The target is a bacterial acylphosphatase: MSRVKLRIRGRVQGVGFRHFARLEAEKYGLVGHTKNRIDGSVEIEVQGDKTSIQSFIGAMHIGPGYAEVGSVEITEIEENPYEKTFRVIF

The starting nanobody, numbered sequentially along its chain, is: DVQLVESGGGSVQAGGSLRLSCAASGKISNIYFMGWFRQAPGKEREGVAAGNIDGDGKYYADSVKGRFTVSLDNAENTVYLQMNSLKPEDTALYYCAAVEMERDGGTYTYRWAYWGQGTQVTVSS

Backbone model:
Amino acid sequence: MSRVKLRIRGRVQGVGFRHFARLEAEKYGLVGHTKNRIDGSVEIEVQGDKTSIQSFIGAMHIGPGYAEVGSVEITEIEENPYEKTFRVIF
Amino acid sequence: DVQLVESGGGSVQAGGSLRLSCAASGKISNIYFMGWFRQAPGKEREGVAAGNIDGDGKYYADSVKGRFTVSLDNAENTVYLQMNSLKPEDTALYYCAAVEMERDGGTYTYRWAYWGQGTQVTVSS
């Protein structure tokens, strides 16, 4: 079990990215959240099995159909053992 | 430095197939993913498909799932895009691209850092 924080930059807001991230997280059984940042990036925290996190990260490099991902920053962060879902924060 | 060279573009009727190739050369040891983007006239560039260099992970845009297949040949440092059931809306300039990873302390940054010149795909009705 691990938790990572992603910062995704590019043409990534207003393109359904956070919904895409939630669907991918649920597909791999991951918990956490995603939100838009004021600088135009998408922030994601995702927690679960390391192999599942790697699959999730791979999908984030492509994003949904109207997105153009330029970069993905990843940092390991402290787990939250009480979190049970993946949420979109508006 | 990494050089990416695309080939295999061309014209085809709707329903047809094309296979794109992209050969990578140079300092390729830090390349983590290779993939394909496309840009149609008057539209934003969009991601199409990508795969892990060292793994089985394959990722597709929703608009091409079930029709396009990405594959990688690590021995030849080449990524392929098999495009089946082509539609006029698939008409675009297709770019090969590669993701480089940089590490700075505890932060890993993955960036689409290398891009090919593009190969044109035209699908007529």

All structures and binding outcomes here are computer predictions, untested by experiment.

## Trial 1: positions 50 and 109

With A50F/T109Y, the nanobody is far less likely to bind, by the model. In the starting design, Ala50 in CDR2 rests against the target's helical Ile62, and Thr109 in CDR3 against its strand residue Glu73. The variant has no reliable placement on the target, perhaps because one or both rings are too bulky.

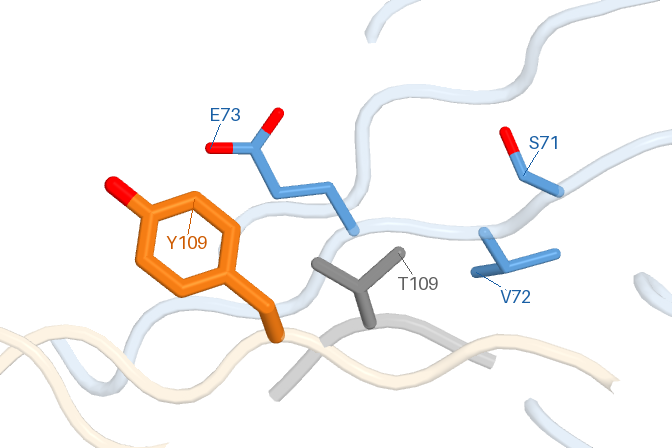
T109Y beside the target's Ser71, Val72 and Glu73, with the old side chain gray, the new one orange and target residues blue. Only one of the repeated predictions is pictured each time, with dashes for its possible hydrogen bonds; a bond that most other predictions lack is treated as absent in the text.

## Trial 2: positions 59 and 106

Y59L/G106D also makes predicted binding much weaker. Tyr59 in CDR2 lies over the target's Gly58 and Ala59, while Gly106 in CDR3 only grazes its Ile74 to Glu76. The model cannot place the variant with confidence. Losing the flat ring could be responsible, as could putting an acid near the target's Glu76.

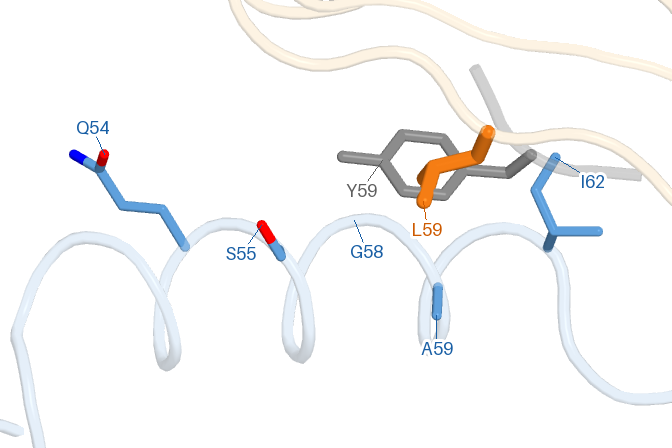
Y59L with the target's Ser55, Gly58, Ala59 and Ile62.

## Trial 3: positions 107, 110 and 112

T107Y/Y110F/W112H, all in CDR3, leaves the design far less likely to bind, by the model. Thr107 normally hydrogen-bonds to the target's Thr75. Tyr110 and Trp112 both lean on the target's His61 while pairing backbone to backbone with its Val72 and Gly70, respectively. No dependable pose remains, so the culprit is unclear.

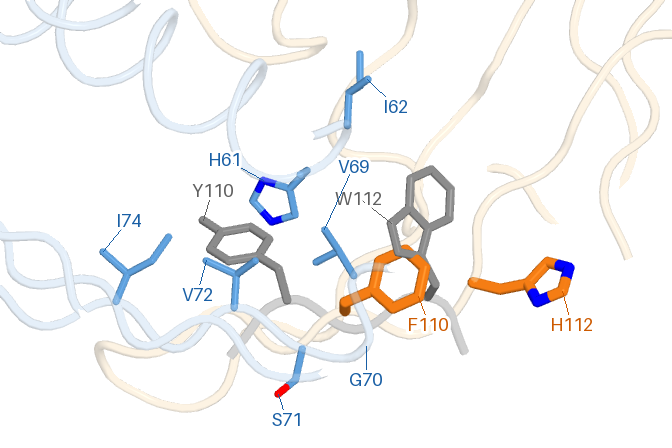
Y110F/W112H near the target's His61, Gly70, Val72 and Ile74.

## Trial 4: positions 108, 110 and 111

Predicted binding is weaker with Y108V/Y110I/R111L. In the starting design, Tyr108 and Tyr110 make backbone hydrogen bonds to the target's Ile74 and Val72, and Arg111 touches its Ser71. Such bonds need no particular side chain, yet the variant's position is uncertain and the contacts offer no explanation.

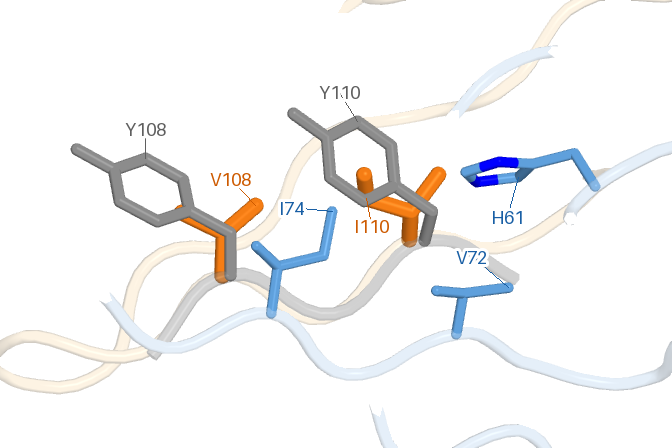
Y108V/Y110I with the target's His61, Val72 and Ile74.

## Trial 5: positions 52 and 106

N52Y/G106T makes the nanobody far more likely to bind, by the model. Asn52 in CDR2 has no lasting contact, whereas Tyr52 lies against the target's Gln54 and Gly58 and hydrogen-bonds to their backbone. The binder's Tyr59 also gains a bond to the backbone of the target's Ser55.

Glycine leaves a helix backbone exposed, which plausibly suits a flat ring with a hydroxyl. Thr106 stays as peripheral as Gly106, so Tyr52 is the likelier contributor, though it is not tested alone. This design becomes the reference.

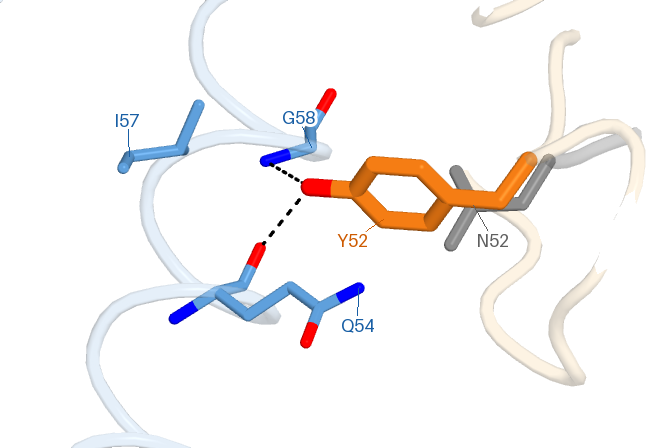
N52Y beside the target's Gln54, Ile57 and Gly58.

## Trial 6: positions 33, 59 and 112

Against the new reference, F33H/Y59H/W112T gives much weaker predicted binding. Phe33 in CDR1 covers the target's Gly58 and His61, Tyr59 covers its Ser55, Gly58 and Ala59, and Trp112 meets its His61. The variant finds no convincing pose, possibly because smaller, more polar side chains cover this helix poorly.

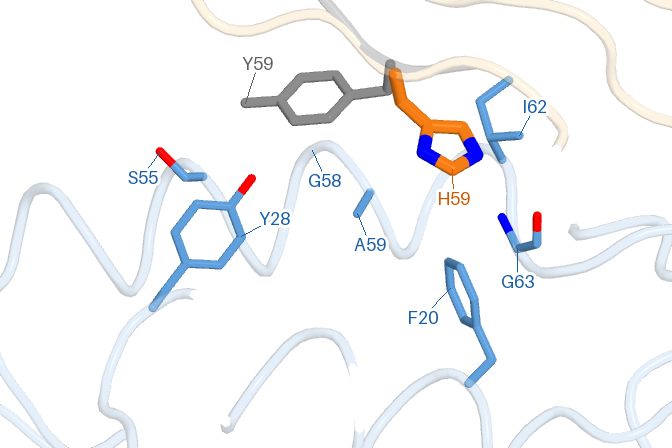
Y59H, laid onto the reference pose, with the target's Ser55, Gly58, Ala59 and Ile62.

## Trial 7: positions 52 and 59

The Y52D/Y59H variant is far less likely to bind, by the model. It gives up the CDR2 tyrosines that lie on the target's helix and bond to its backbone at Gln54, Ser55 and Gly58. Its placement is unreliable, and the shorter replacements may simply lack the reach.

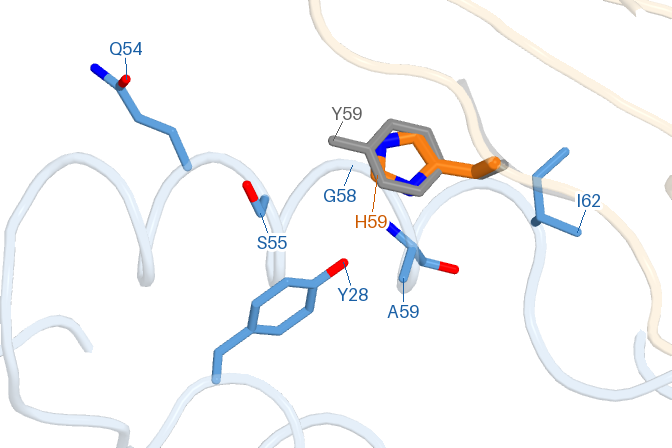
Y59H near the target's Gln54, Ser55, Gly58 and Ala59.

## Trial 8: positions 50, 110 and 112

A50V/Y110W/W112T weakens predicted binding greatly, and the pose shifts. Val50 touches the target's Gly58 as well as Ile62. Trp110 keeps its hold on the target's His61 and Val72 but trades Ile74 for Gly70 and Ser71, while Thr112 retains none of the tryptophan's contacts.

CDR2 gains backbone bonds to the target's Gln54, but framework residues Glu44 and Arg45 lose contacts with its Arg11. The new contacts apparently cannot make up for those lost.

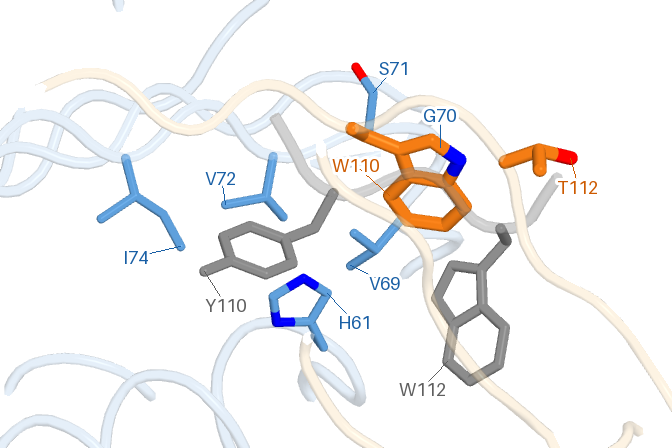
Y110W/W112T with the target's His61, Gly70, Ser71, Val72 and Ile74.

## Trial 9: positions 33 and 59

Predicted binding is much weaker for F33N/Y59F. Asn33 only brushes the target's His61. Phe59 still covers the target's Gly58 and Ala59 but, lacking a hydroxyl, loses the bond to its Ser55. Although the binder's Glu46 gains a contact, Tyr52 and Trp112 no longer sit snugly on the helix, suggesting that the disturbance spreads.

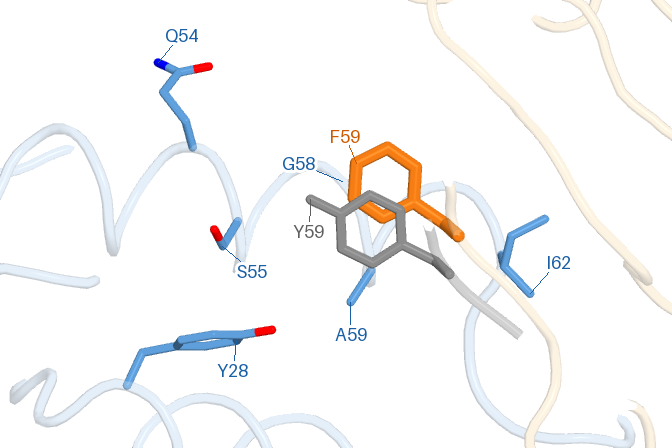
Y59F beside the target's Ser55, Gly58 and Ala59.

## Trial 10: positions 59, 106 and 110

By the model, Y59D/T106Y/Y110F is far less likely to bind. It swaps the ring over the target's Gly58 and Ala59 for a short acid, enlarges peripheral Thr106, and removes a hydroxyl from the residue against the target's His61 and Ile74. No trustworthy pose emerges, though burying a charge at 59 could be costly.

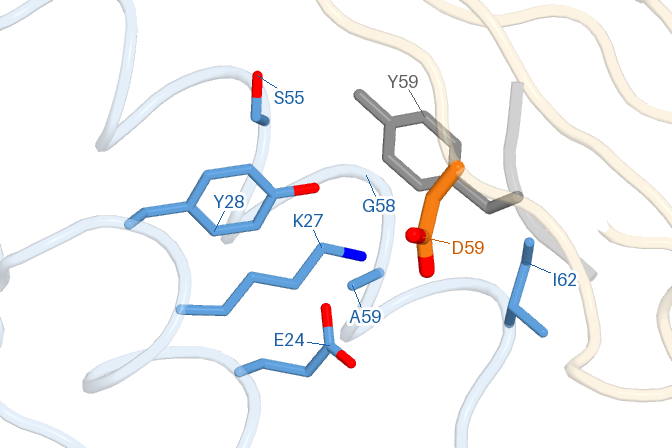
Y59D with the target's Tyr28, Ser55, Gly58 and Ala59.

## Trial 11: positions 57 and 108

G57R/Y108I gives much stronger predicted binding. Gly57 in CDR2 has no steady partner, but Arg57 reaches the target's Tyr28 and Ser55, hydrogen-bonding to the serine. Ile108 keeps the backbone bond to the target's Ile74. The added reach may help, as may isoleucine's preference for strand conformations. Both replacements enter the reference.

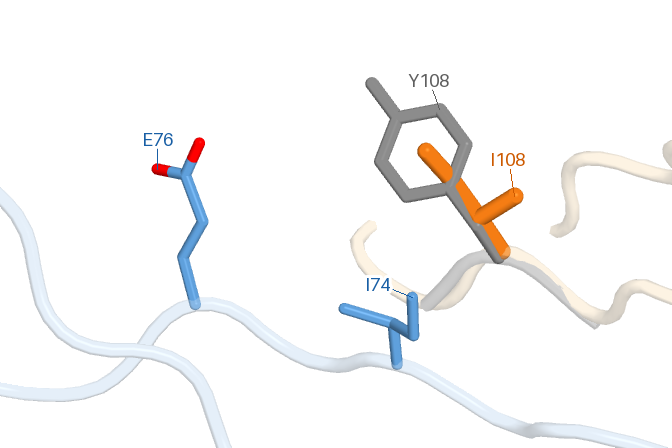
Y108I near the target's Ile74 and Glu76.

## Trial 12: positions 33 and 99

With F33Y/V99N, the design is less likely to bind, by the model. Tyr33 keeps the target's His61 but loses Gly58, and Asn99 in CDR3 skims His61 just as valine does. The binder's Tyr32 also lets go of that histidine, and Tyr52 loses its bond to the target's Gln54. Extra polarity may fit poorly here.

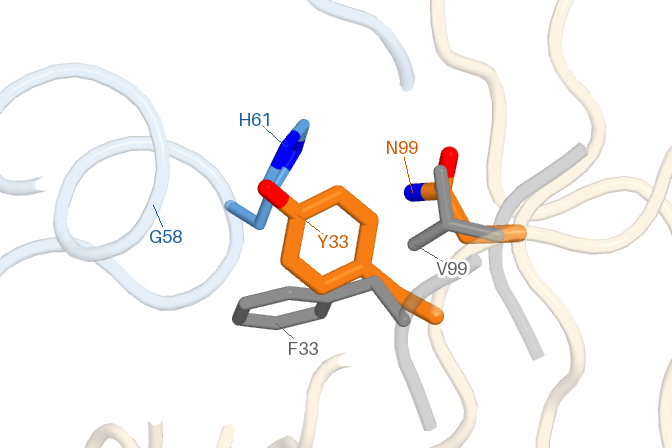
F33Y/V99N with the target's Gly58 and His61.

## Trial 13: positions 57 and 111

R57E/R111S leaves predicted binding about the same. Glu57 hydrogen-bonds to the target's Tyr28 and Ser55, while Ser111 makes only faint contact where arginine rests on the target's Ser71. The tolerated charge reversal suggests that reach and hydrogen bonding matter more than charge at 57. The reference keeps both arginines.

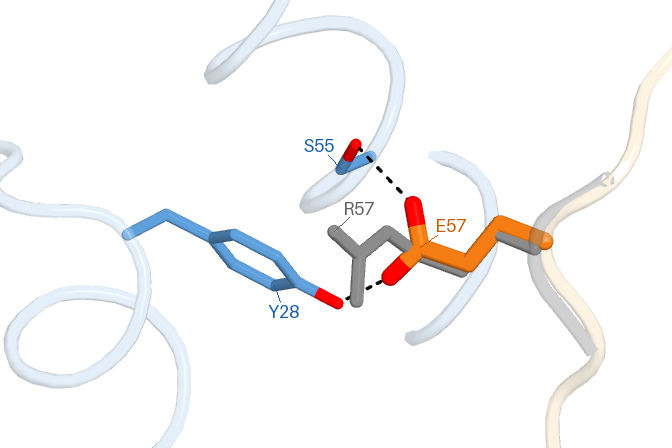
R57E beside the target's Tyr28 and Ser55.

## Trial 14: positions 33 and 108

Predicted binding becomes far weaker with F33E/I108F. Glutamate replaces the ring against the target's Gly58 and His61, and phenylalanine replaces the isoleucine paired with its Ile74. The model settles on no clear pose. A buried charge at 33 is a plausible cause, but the replacements cannot be separated.

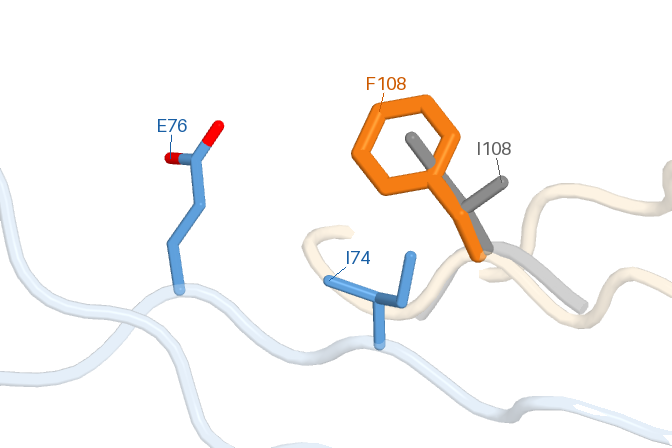
I108F near the target's Ile74 and Glu76.

## Trial 15: positions 31, 33 and 110

I31L/F33M/Y110L is more likely to bind, by the model. Position 31 in CDR1 stays clear of the target. Met33 keeps the target's His61 but not Gly58, and Leu110 preserves the tyrosine's contacts with its His61, Val72 and Ile74.

The binder's Val99 now settles against that histidine as Tyr32 leaves it. Nonpolar, nonaromatic side chains may fit more closely here, though the contacts do not single out a cause. All three replacements join the reference.

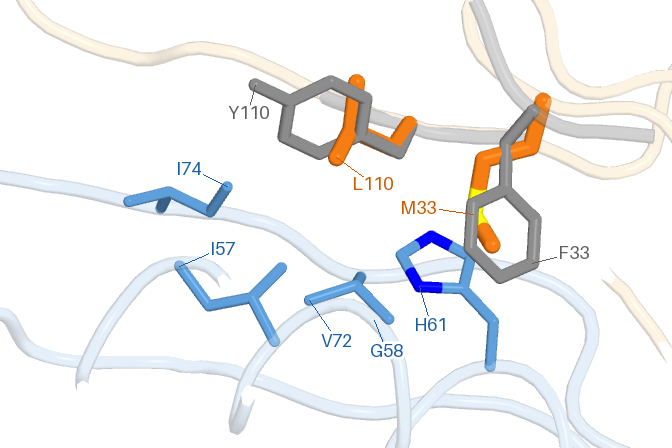
F33M/Y110L with the target's Gly58, His61, Val72 and Ile74.

## Trial 16: positions 59 and 108

Y59H/I108S results in weaker predicted binding. His59 covers the same target residues as tyrosine but misses the backbone bond to Ser55, and Ser108 still pairs with the target's Ile74. The binder's Tyr32 gains a bond to the target's Gln54, while Tyr52 loosens from the helix. As in trial 9, this hints that Tyr59 helps seat Tyr52.

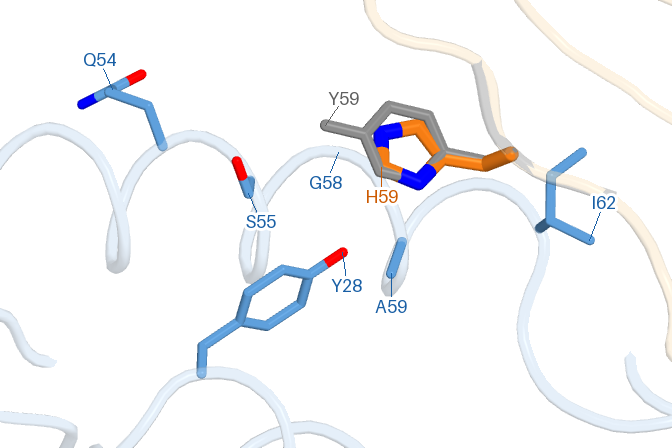
Y59H beside the target's Gln54, Ser55, Gly58 and Ala59.

## Trial 17: positions 108 and 110

I108R/L110H is about as likely to bind as the reference, by the model. Both positions keep their backbone pairing, Arg108 adds contact with the target's Ile74, and His110 adds a hydrogen bond to its His61. Meanwhile, Tyr59 loses its bond to the target's Ser55 and Thr109 leaves its Glu73. Gains and losses seem to cancel, and the reference stands.

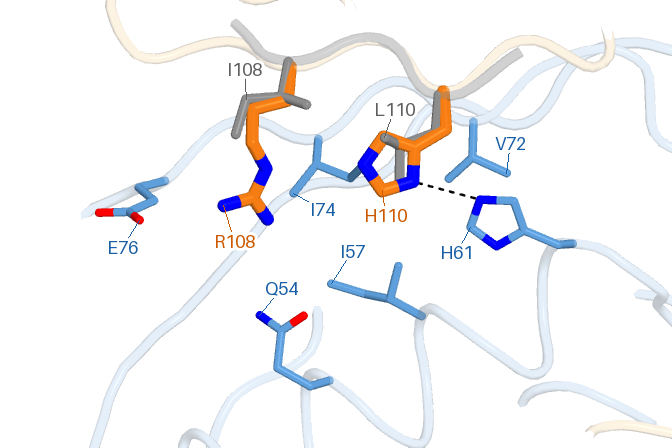
I108R/L110H with the target's His61, Val72, Ile74 and Glu76.

## What the predictions favor

The best design comes from trial 15 and carries I31L/F33M/N52Y/G57R/G106T/Y108I/Y110L, with far stronger predicted binding than the start: DVQLVESGGGSVQAGGSLRLSCAASGKISNLYMMGWFRQAPGKEREGVAAGYIDGDRKYYADSVKGRFTVSLDNAENTVYLQMNSLKPEDTALYYCAAVEMERDGTTITLRWAYWGQGTQVTVSS

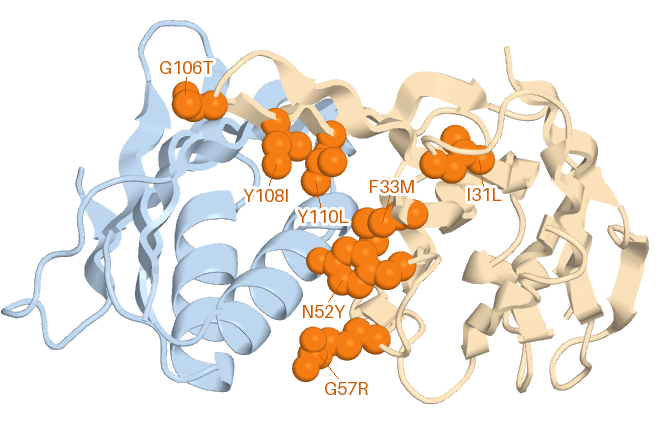
The final complex, with the target pale blue, the binder pale orange and side chains that differ from the start as orange spheres.

Along the target's helix from Gln54 to Ile62, the predictions favor tyrosines at binder positions 52 and 59, which combine flat cover with hydrogen bonds to the backbone. They go with a small Ala50 and a long polar residue at 57, either arginine or glutamate. Around the target's His61, the favored set is largely nonpolar: Met33, Val99, Leu110 and Trp112, with histidine tolerated at 110 alongside Arg108.

Along the target's strand from Gly70 to Thr75, the favored designs keep backbone pairing through binder positions 108, 110 and 112, plus the hydrogen bond from Thr107. In the framework, Glu44 and Arg45 form salt bridges with the target's Arg11 and Glu68, respectively, though neither is varied.

Since every trial combines replacements, the warnings are inferences. The predictions disfavor replacing Tyr52, Tyr59 or Trp112, enlarging Ala50, or putting a polar or charged side chain at 33.